Shaping a nanobody against a bacterial MoaD/ThiS family protein

How does a binder grip a surface where greasy side chains lie among charged groups and loop backbone? It has to cover the nonpolar parts while finding partners for any polar groups it takes out of water. A site on a bacterial MoaD/ThiS family protein poses this problem to a nanobody.

Target sequence: MKVIVESNLHISTLFEPPMEVELEGDGSLQSLLARLNERCRSIRFLEGGSVGDDVHEIVVNGQDLFSMPQGLDTPLREGDRVKVEVYMDPLGGG

Starting nanobody: QVQLQESGGGLVQAGGSLRLSCAASGGTFSNLILGWFRQAPGKEREFVAASLISGGLIYYADSVRGRFTISRDNAKNTVYLEMNSLKPEDTAVYYCAATERRTYRTYRENLYDFWGQGTQVTVSS

A model of the two together, with the target as the first chain:
């Protein structure tokens, strides 16, 4: 299935939101974060089975993950929109 | 004004099990991130486990993953730490902690605004 990923992160050729990401496996939010780790290895989206240390916010179809009862096991569906915001170092780019 | 009260500590043999409880009062329990920390003599306090509001996201320190289980009972305003396969190195004062802040960085001690007084767990060999 394919989901749409939104983010404040943009890295030419590697991570260009909004972008379609194809999911394999169980189609869970955890599977999506693992795919993002593979796509952009400099950002820890998933770490030790949990939300990675570089992630500030995750929103699934407008709902904040923080409050979702299934957490990272939340099932995704074709066309779902997932926003993944990361911490930005004010001096990191410069 | 969240108040936290731990119970269930004690002496247990290596390989044994123990369940800690932390009763919360004041504030709104359903809005809390709840965490467990521990401090062994001569060491800094370290993160053990945390549960987000809904219980959908749970975090464990690597040293306890697979042996400890955090859970919460919103009807009783209580968070639990079930400790199995206990080792002498688990000997520590265990603290319950809480915050109303919203973050995934639950291992950070300075996140937590409310703390219990601690309960002693001693694991004999």
């Amino acid at each position: 299935m394919k989901v749409i990923v939104e983010s404040n992160l943009h890295i030419s050729t590697l991570f260009e939101p909004p972008m379609e990401v194809e999911l394999e496996g169980d189609g869970s939010l955890q599977s999506l974060l693992a795919r993002l780790n593979e796509r952009c290895r400099s950002i820890r989206f998933l770490e030790g089975g949990s939300v990675g240390d570089d992630v500030h916010e995750i929103v699934v179809n407008g709902q904040d993950l923080f409050s979702m009862p299934q957490g990272l096991d939340t099932p995704l569906r074709e066309g779902d929109r997932v926003k993944v915001e990361v911490y930005m170092d004010p001096l990191g780019g410069g | 004004q969240v108040q936290l009260q731990e119970s269930g500590g004690g002496l247990v043999q290596a390989g044994g099990s123990l369940r800690l409880s932390c009763a919360a009062s004041g504030g709104t329990f359903s809005n809390l991130i709840l965490g467990w920390f521990r401090q062994a003599p001569g060491k800094e306090r370290e993160f053990v486990a945390a549960s987000l509001i809904s219980g959908g996201l749970i975090y464990y320190a690597d040293s306890v993953r697979g042996r400890f289980t955090i859970s919460r009972d919103n009807a009783k305003n209580t968070v639990y730490l079930e400790m199995n396969s206990l080792k002498p190195e688990d000997t520590a004062v265990y603290y319950c902690a809480a915050t109303e802040r919203r973050t995934y960085r639950t291992y950070r001690e300075n996140l937590y605004d409310f703390w219990g007084q601690g309960t002693q767990v001693t694991v004999s060999s």

All structures and outcomes here are computed expectations rather than measurements, and real binding may differ. Numbering is sequential along each chain, and residues belong to the nanobody unless marked as the target's. Each round is compared with the baseline, the best design so far.

1. Problem: How would G56T/Y59I change the interaction with the target? Solution: It is predicted to weaken it. In CDR2, G56 grazes the target loop around P69 and Y59 rests on target S50, but the variant cannot be placed reliably. Crowding at 56 or loss of the ring at 59 could be responsible.

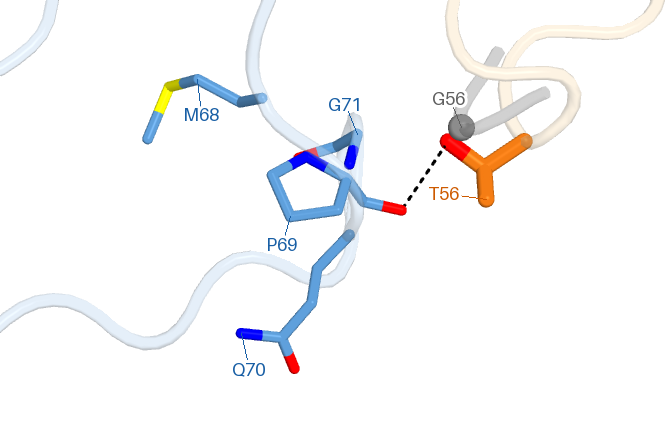
G56T is shown near target M68, P69, Q70 and G71, with the old residue gray, the new orange and the target blue. Throughout, dashed lines are the polar contacts of just the one model drawn; a bond that most other predictions lack is treated as absent in the text.

2. Problem: What happens to binding if we go with R102K? Solution: It is expected to stay roughly unchanged, and the substitution is not kept. Lysine at this CDR3 position still lies against target F66 but loses the salt bridge to target D64. Meanwhile S54 gains a hydrogen bond to the target's F66 backbone and contact with target S67, which may compensate.

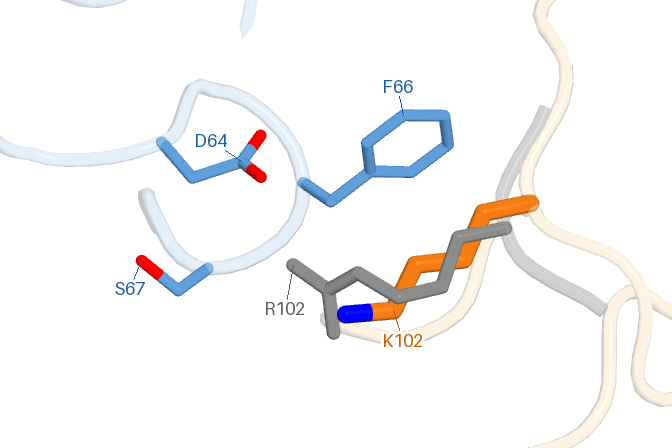
R102K is shown with target D64, F66 and S67.

3. Problem: How does Y104T change affinity for the target? Solution: It lowers predicted affinity. This CDR3 tyrosine nestles against target V51, H56, E57 and F66, and with threonine no dependable binding arrangement emerges. A short side chain probably cannot cover the same surface as the aromatic ring.

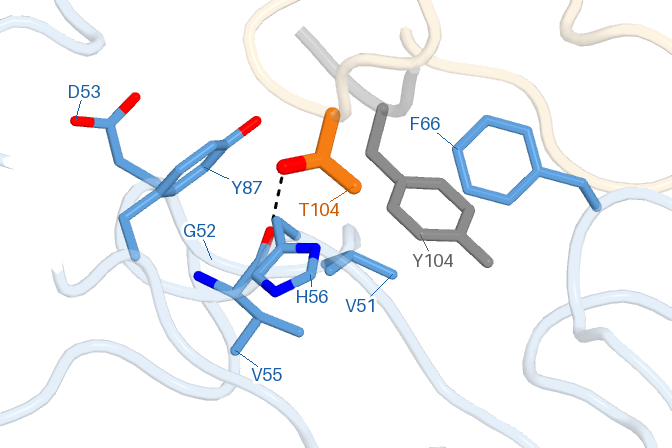
Y104T appears among target residues including V51, H56 and F66.

4. Problem: How would I53W change the interaction? Solution: As modelled, it likely wouldn't, and the baseline stands. Either side chain leans on target F66 from CDR2, so the extra bulk seems tolerated. Elsewhere, R102 loses its salt bridge to target D64.

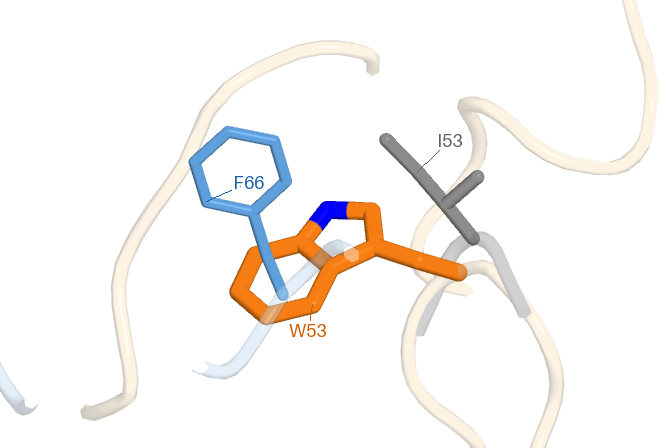
I53W is shown beside target F66.

5. Problem: What happens to binding with Y107R? Solution: It is predicted to improve, and Y107R joins the baseline. The CDR3 tyrosine touches and hydrogen-bonds to target D53, whereas arginine only brushes target E47 and S50. These contacts do not explain the gain, though a positive charge may suit the acidic neighbourhood.

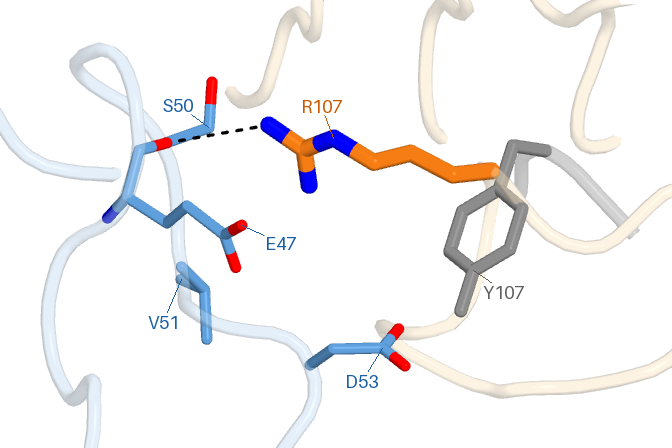
Y107R is shown with target E47, S50, V51 and D53.

6. Problem: How does Y104T/R105K/R108L change affinity? Solution: Computed affinity falls sharply. In the baseline, Y104 makes broad contact, R105 lies against target D53 and Y87 and hydrogen-bonds to the former's backbone, and R108 forms a salt bridge with target D53. The variant has no reliable placement. Y104T is unfavorable alone, and the larger drop may reflect disturbing the arginines too.

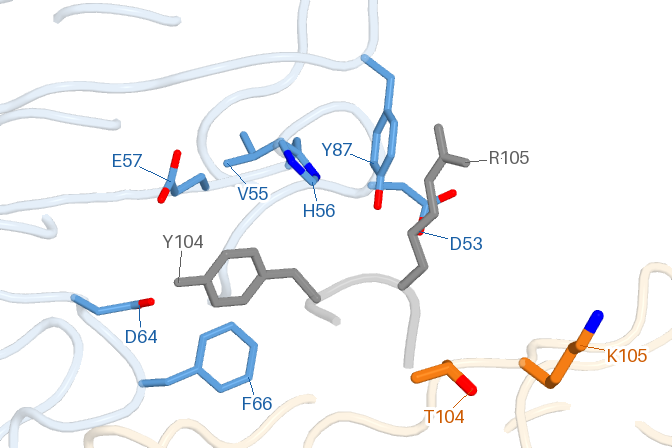
Y104T and R105K are laid onto the earlier design's pose near target D53, H56, F66 and Y87.

7. Problem: How would G56L/R105I change the interaction? Solution: It is expected to weaken it greatly, leaving the complex uncertain. Isoleucine cannot reproduce the R105 side chain's hydrogen bonding near target D53, and leucine may crowd the target loop that G56 skims. The two effects cannot be separated here.

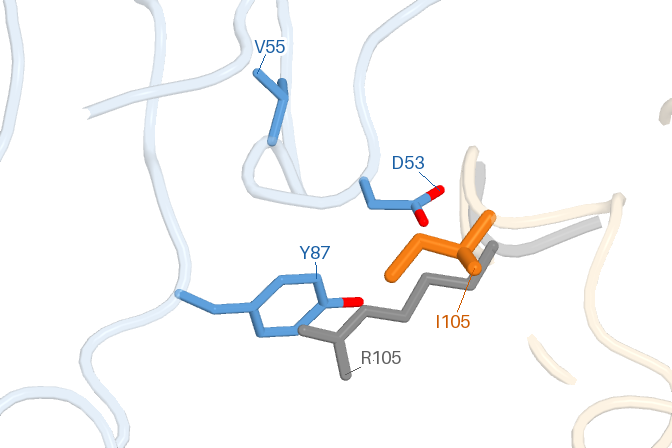
R105I is shown with target D53, V55 and Y87.

8. Problem: What happens to binding if we choose T103V? Solution: Predicted binding gets weaker. Both residues make only glancing contact with target F66 and Y87, so the contacts offer no explanation. Valine is about threonine's size, which suggests that the hydroxyl matters, perhaps for the shape or hydration of CDR3.

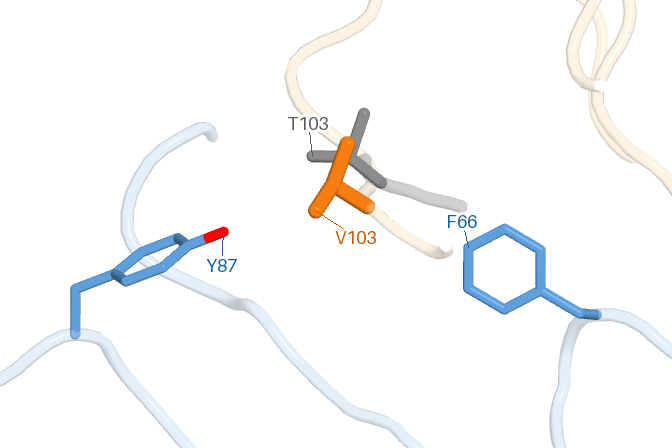
T103V appears beside target F66 and Y87.

9. Problem: How does L52D/S54K change affinity? Solution: It raises modelled affinity, and both substitutions carry forward. In CDR2, position 52 gives up its contact with target F66, while position 54 goes from grazing target F66 and M68 to resting on target S67. R107 gains a hydrogen bond to the target's V51 backbone as Y59 loses one. Either substitution, or a resettling of the interface, could account for the benefit.

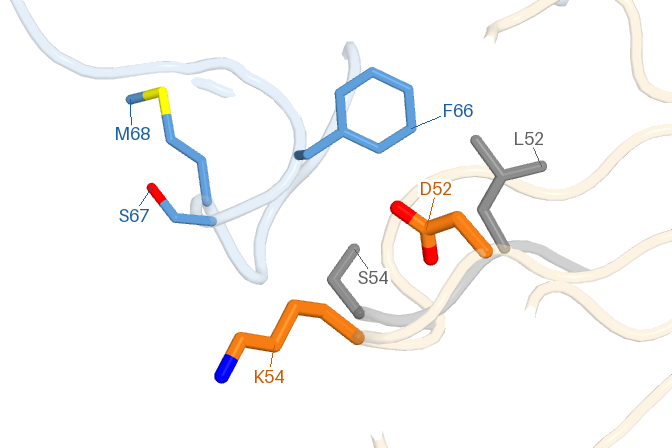
S54K and L52D are shown with target F66, S67 and M68.

10. Problem: How would R107E change the interaction? Solution: It is predicted to weaken it severely. R107 now lies against target E47 and hydrogen-bonds to the backbone of target E47 and V51, while the variant finds no convincing fit. Glutamate cannot donate those bonds and is probably repelled by the nearby acidic residues.

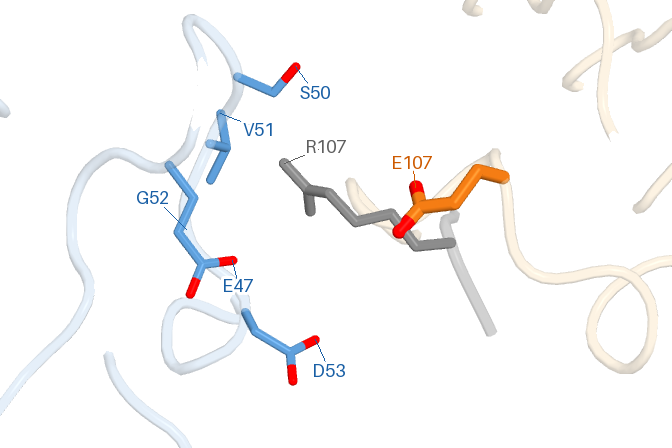
R107E is shown near target E47, V51 and D53.

11. Problem: What happens to binding with L57S/Y104W/R108K? Solution: It is expected to get much weaker, with no trustworthy bound structure. In the baseline, L57 meets target L65, G71 and L72, Y104 fits beside target V55 and F66, and R108 pairs with target D53. Serine offers less nonpolar surface, tryptophan may be too large, and lysine has less reach, so any of them could contribute.

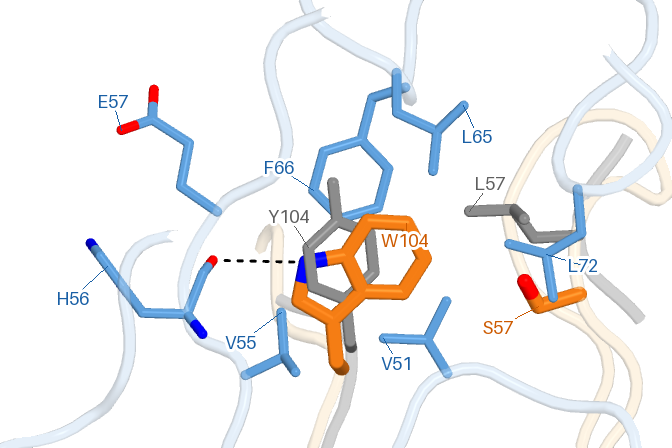
Y104W and L57S appear with target V51, H56, L65, F66 and L72.

12. Problem: How does K54R/G56S/L57I change affinity? Solution: Predicted affinity rises, and all three enter the baseline. R54 keeps the contact with target S67 and adds a hydrogen bond to the target's F66 backbone. S56, like glycine, only skims the target loop around P69, while I57 retains target L65 but lets go of target G71 and L72. The new bond is a plausible contributor, although no substitution is isolated.

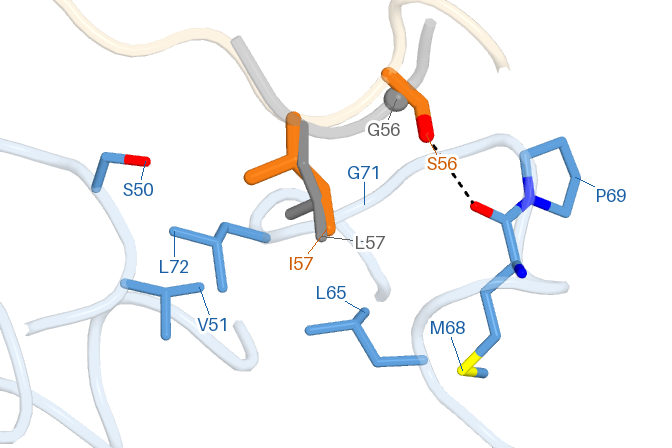
L57I and G56S are shown near target L65, M68, P69 and L72.

13. Problem: How would R108P/N110L change the interaction? Solution: As computed, it would weaken it greatly, and the binding position becomes uncertain. R108 has a salt bridge to target D53, despite sitting near the like charge of target R44, whereas N110 has no lasting target contact. Proline removes the charge and may distort CDR3, but an indirect cost from N110L is also possible.

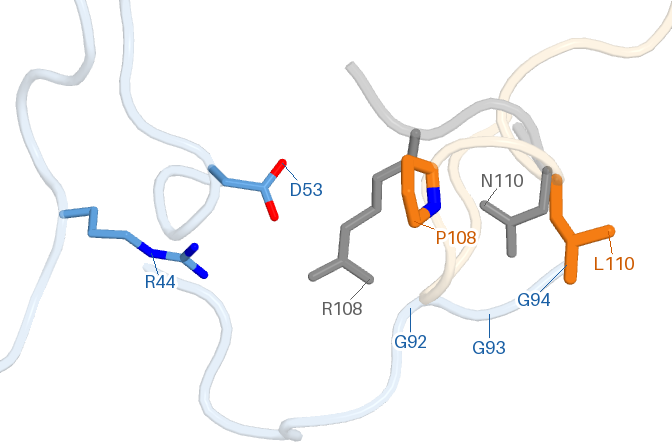
R108P and N110L are laid onto the earlier design's pose near target R44 and D53.

14. Problem: What happens to binding if we go with R102K/T103R? Solution: Modelled binding gets far weaker. R102 rests on target F66 and T103 lightly touches target F66 and Y87, but the variant cannot be positioned with confidence. Because R102K is about neutral on the starting design, suspicion falls on the bulky, charged R103, though the baseline has since changed.

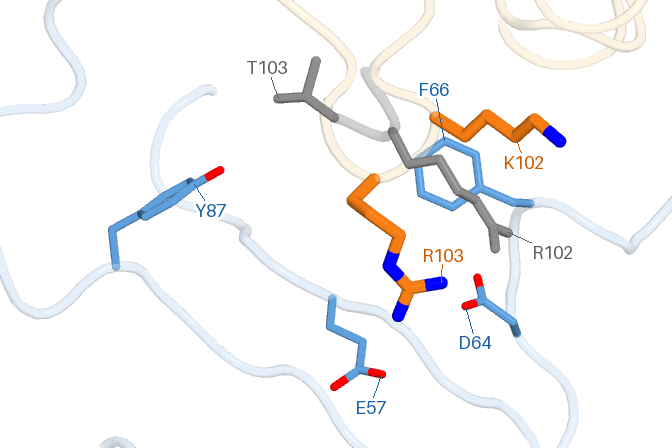
T103R and R102K are laid onto the earlier design's pose beside target E57, D64, F66 and Y87.

15. Problem: How does S56G/N110S change affinity? Solution: It is expected to lower it. Glycine still skims the target loop but loses serine's faint contact with target M68, and neither residue at 110 steadily touches the target. So small a contact change does not settle which substitution is responsible.

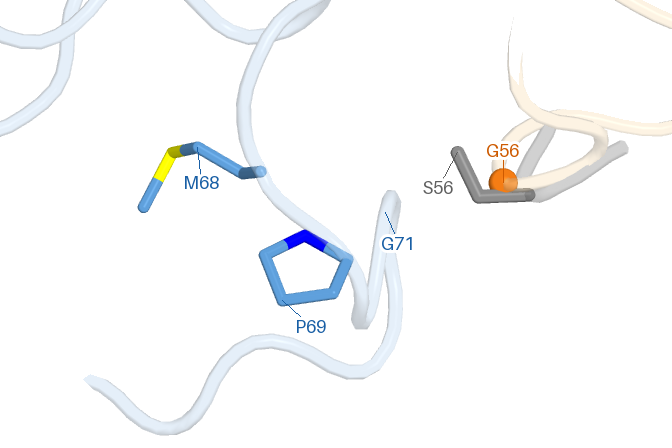
S56G is shown with target M68, P69 and G71.

16. Problem: How would S56L/N110D change the interaction? Solution: It is predicted to weaken it greatly. Leucine presses on target P69, which serine only grazes, and R54 gains a hydrogen bond to the target's S67 backbone. Position 110 still makes no steady contact, but R108 loses both its salt bridge to target D53 and its closeness to target R44. Leucine may shift the nanobody, or D110 may draw R108 away, outweighing the added contacts.

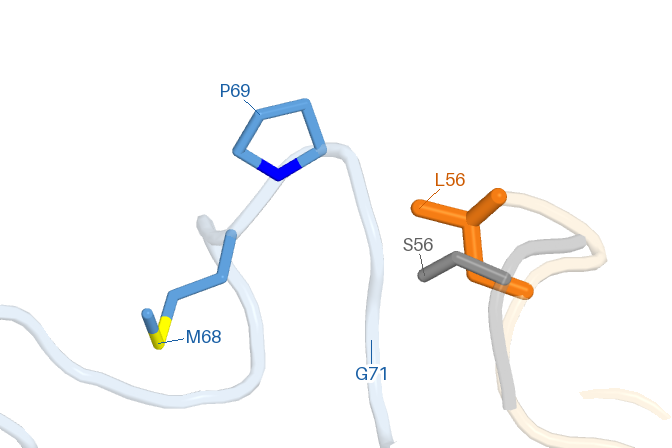
S56L appears beside target M68, P69 and G71.

17. Problem: What happens to binding with Y104D/R107H? Solution: Computed binding gets much weaker, and no clear complex emerges. Aspartate replaces a well-packed ring with a negative charge near target E57. Histidine, shorter and mostly neutral, is unlikely to preserve R107's backbone hydrogen bonds or its salt bridge to target E47. Both substitutions may contribute.

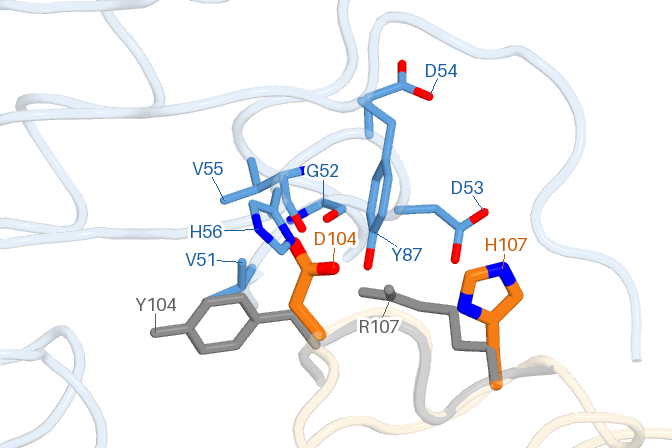
Y104D and R107H are shown near target V51, D53, V55 and H56.

18. Problem: How does T103Y change affinity? Solution: It lowers predicted affinity steeply. Threonine just reaches target F66 and Y87, and with tyrosine the placement becomes unreliable. Since valine is also unfavorable, this position seems to need a side chain that is both small and polar.

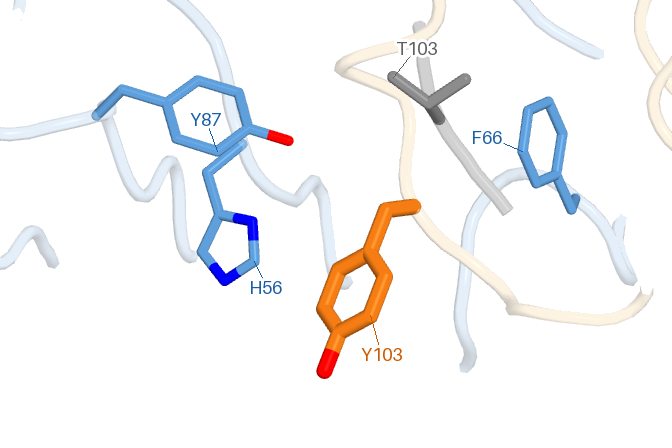
T103Y is shown with target H56, F66 and Y87.

The best design overall comes from round 12 and differs from the start by L52D/S54R/G56S/L57I/Y107R. It is predicted to bind far better than the starting nanobody, and its interface is modelled with confidence.

Final nanobody: QVQLQESGGGLVQAGGSLRLSCAASGGTFSNLILGWFRQAPGKEREFVAASDIRGSIIYYADSVRGRFTISRDNAKNTVYLEMNSLKPEDTAVYYCAATERRTYRTRRENLYDFWGQGTQVTVSS

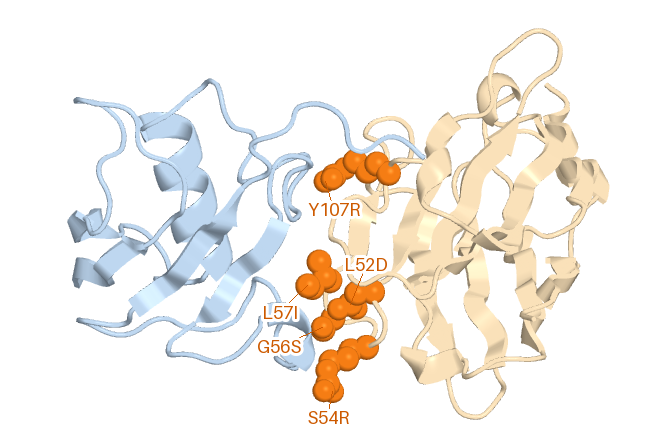
The whole final complex shows the target in pale blue and the nanobody in pale orange, with side chains that differ from the start as orange spheres.

What does this target want from a binder? In CDR3, the predictions favor tyrosine at 104, spread across target V51, V55, H56, E57, L65 and F66, with a small polar threonine at 103. They also favor arginines facing the acidic patch: R107 at target E47, and R105 and R108 at target D53. The evidence is firmest for 107, since the other two change only in combinations. Position 102 accepts arginine or lysine against target F66, at least on the starting design.

In CDR2, the favored combination includes D52, with R54 bonding to the target's F66 backbone, a small serine at 56 and nonpolar I57 on target L65. Y59 and the I58 backbone hold target S50, while framework R65 hydrogen-bonds to the target's G48 backbone.

The predictions argue against shrinking Y104, placing an acid at 107, or making 103 nonpolar or bulky. More tentatively, they disfavor leucine at 56 and replacing R105 or R108.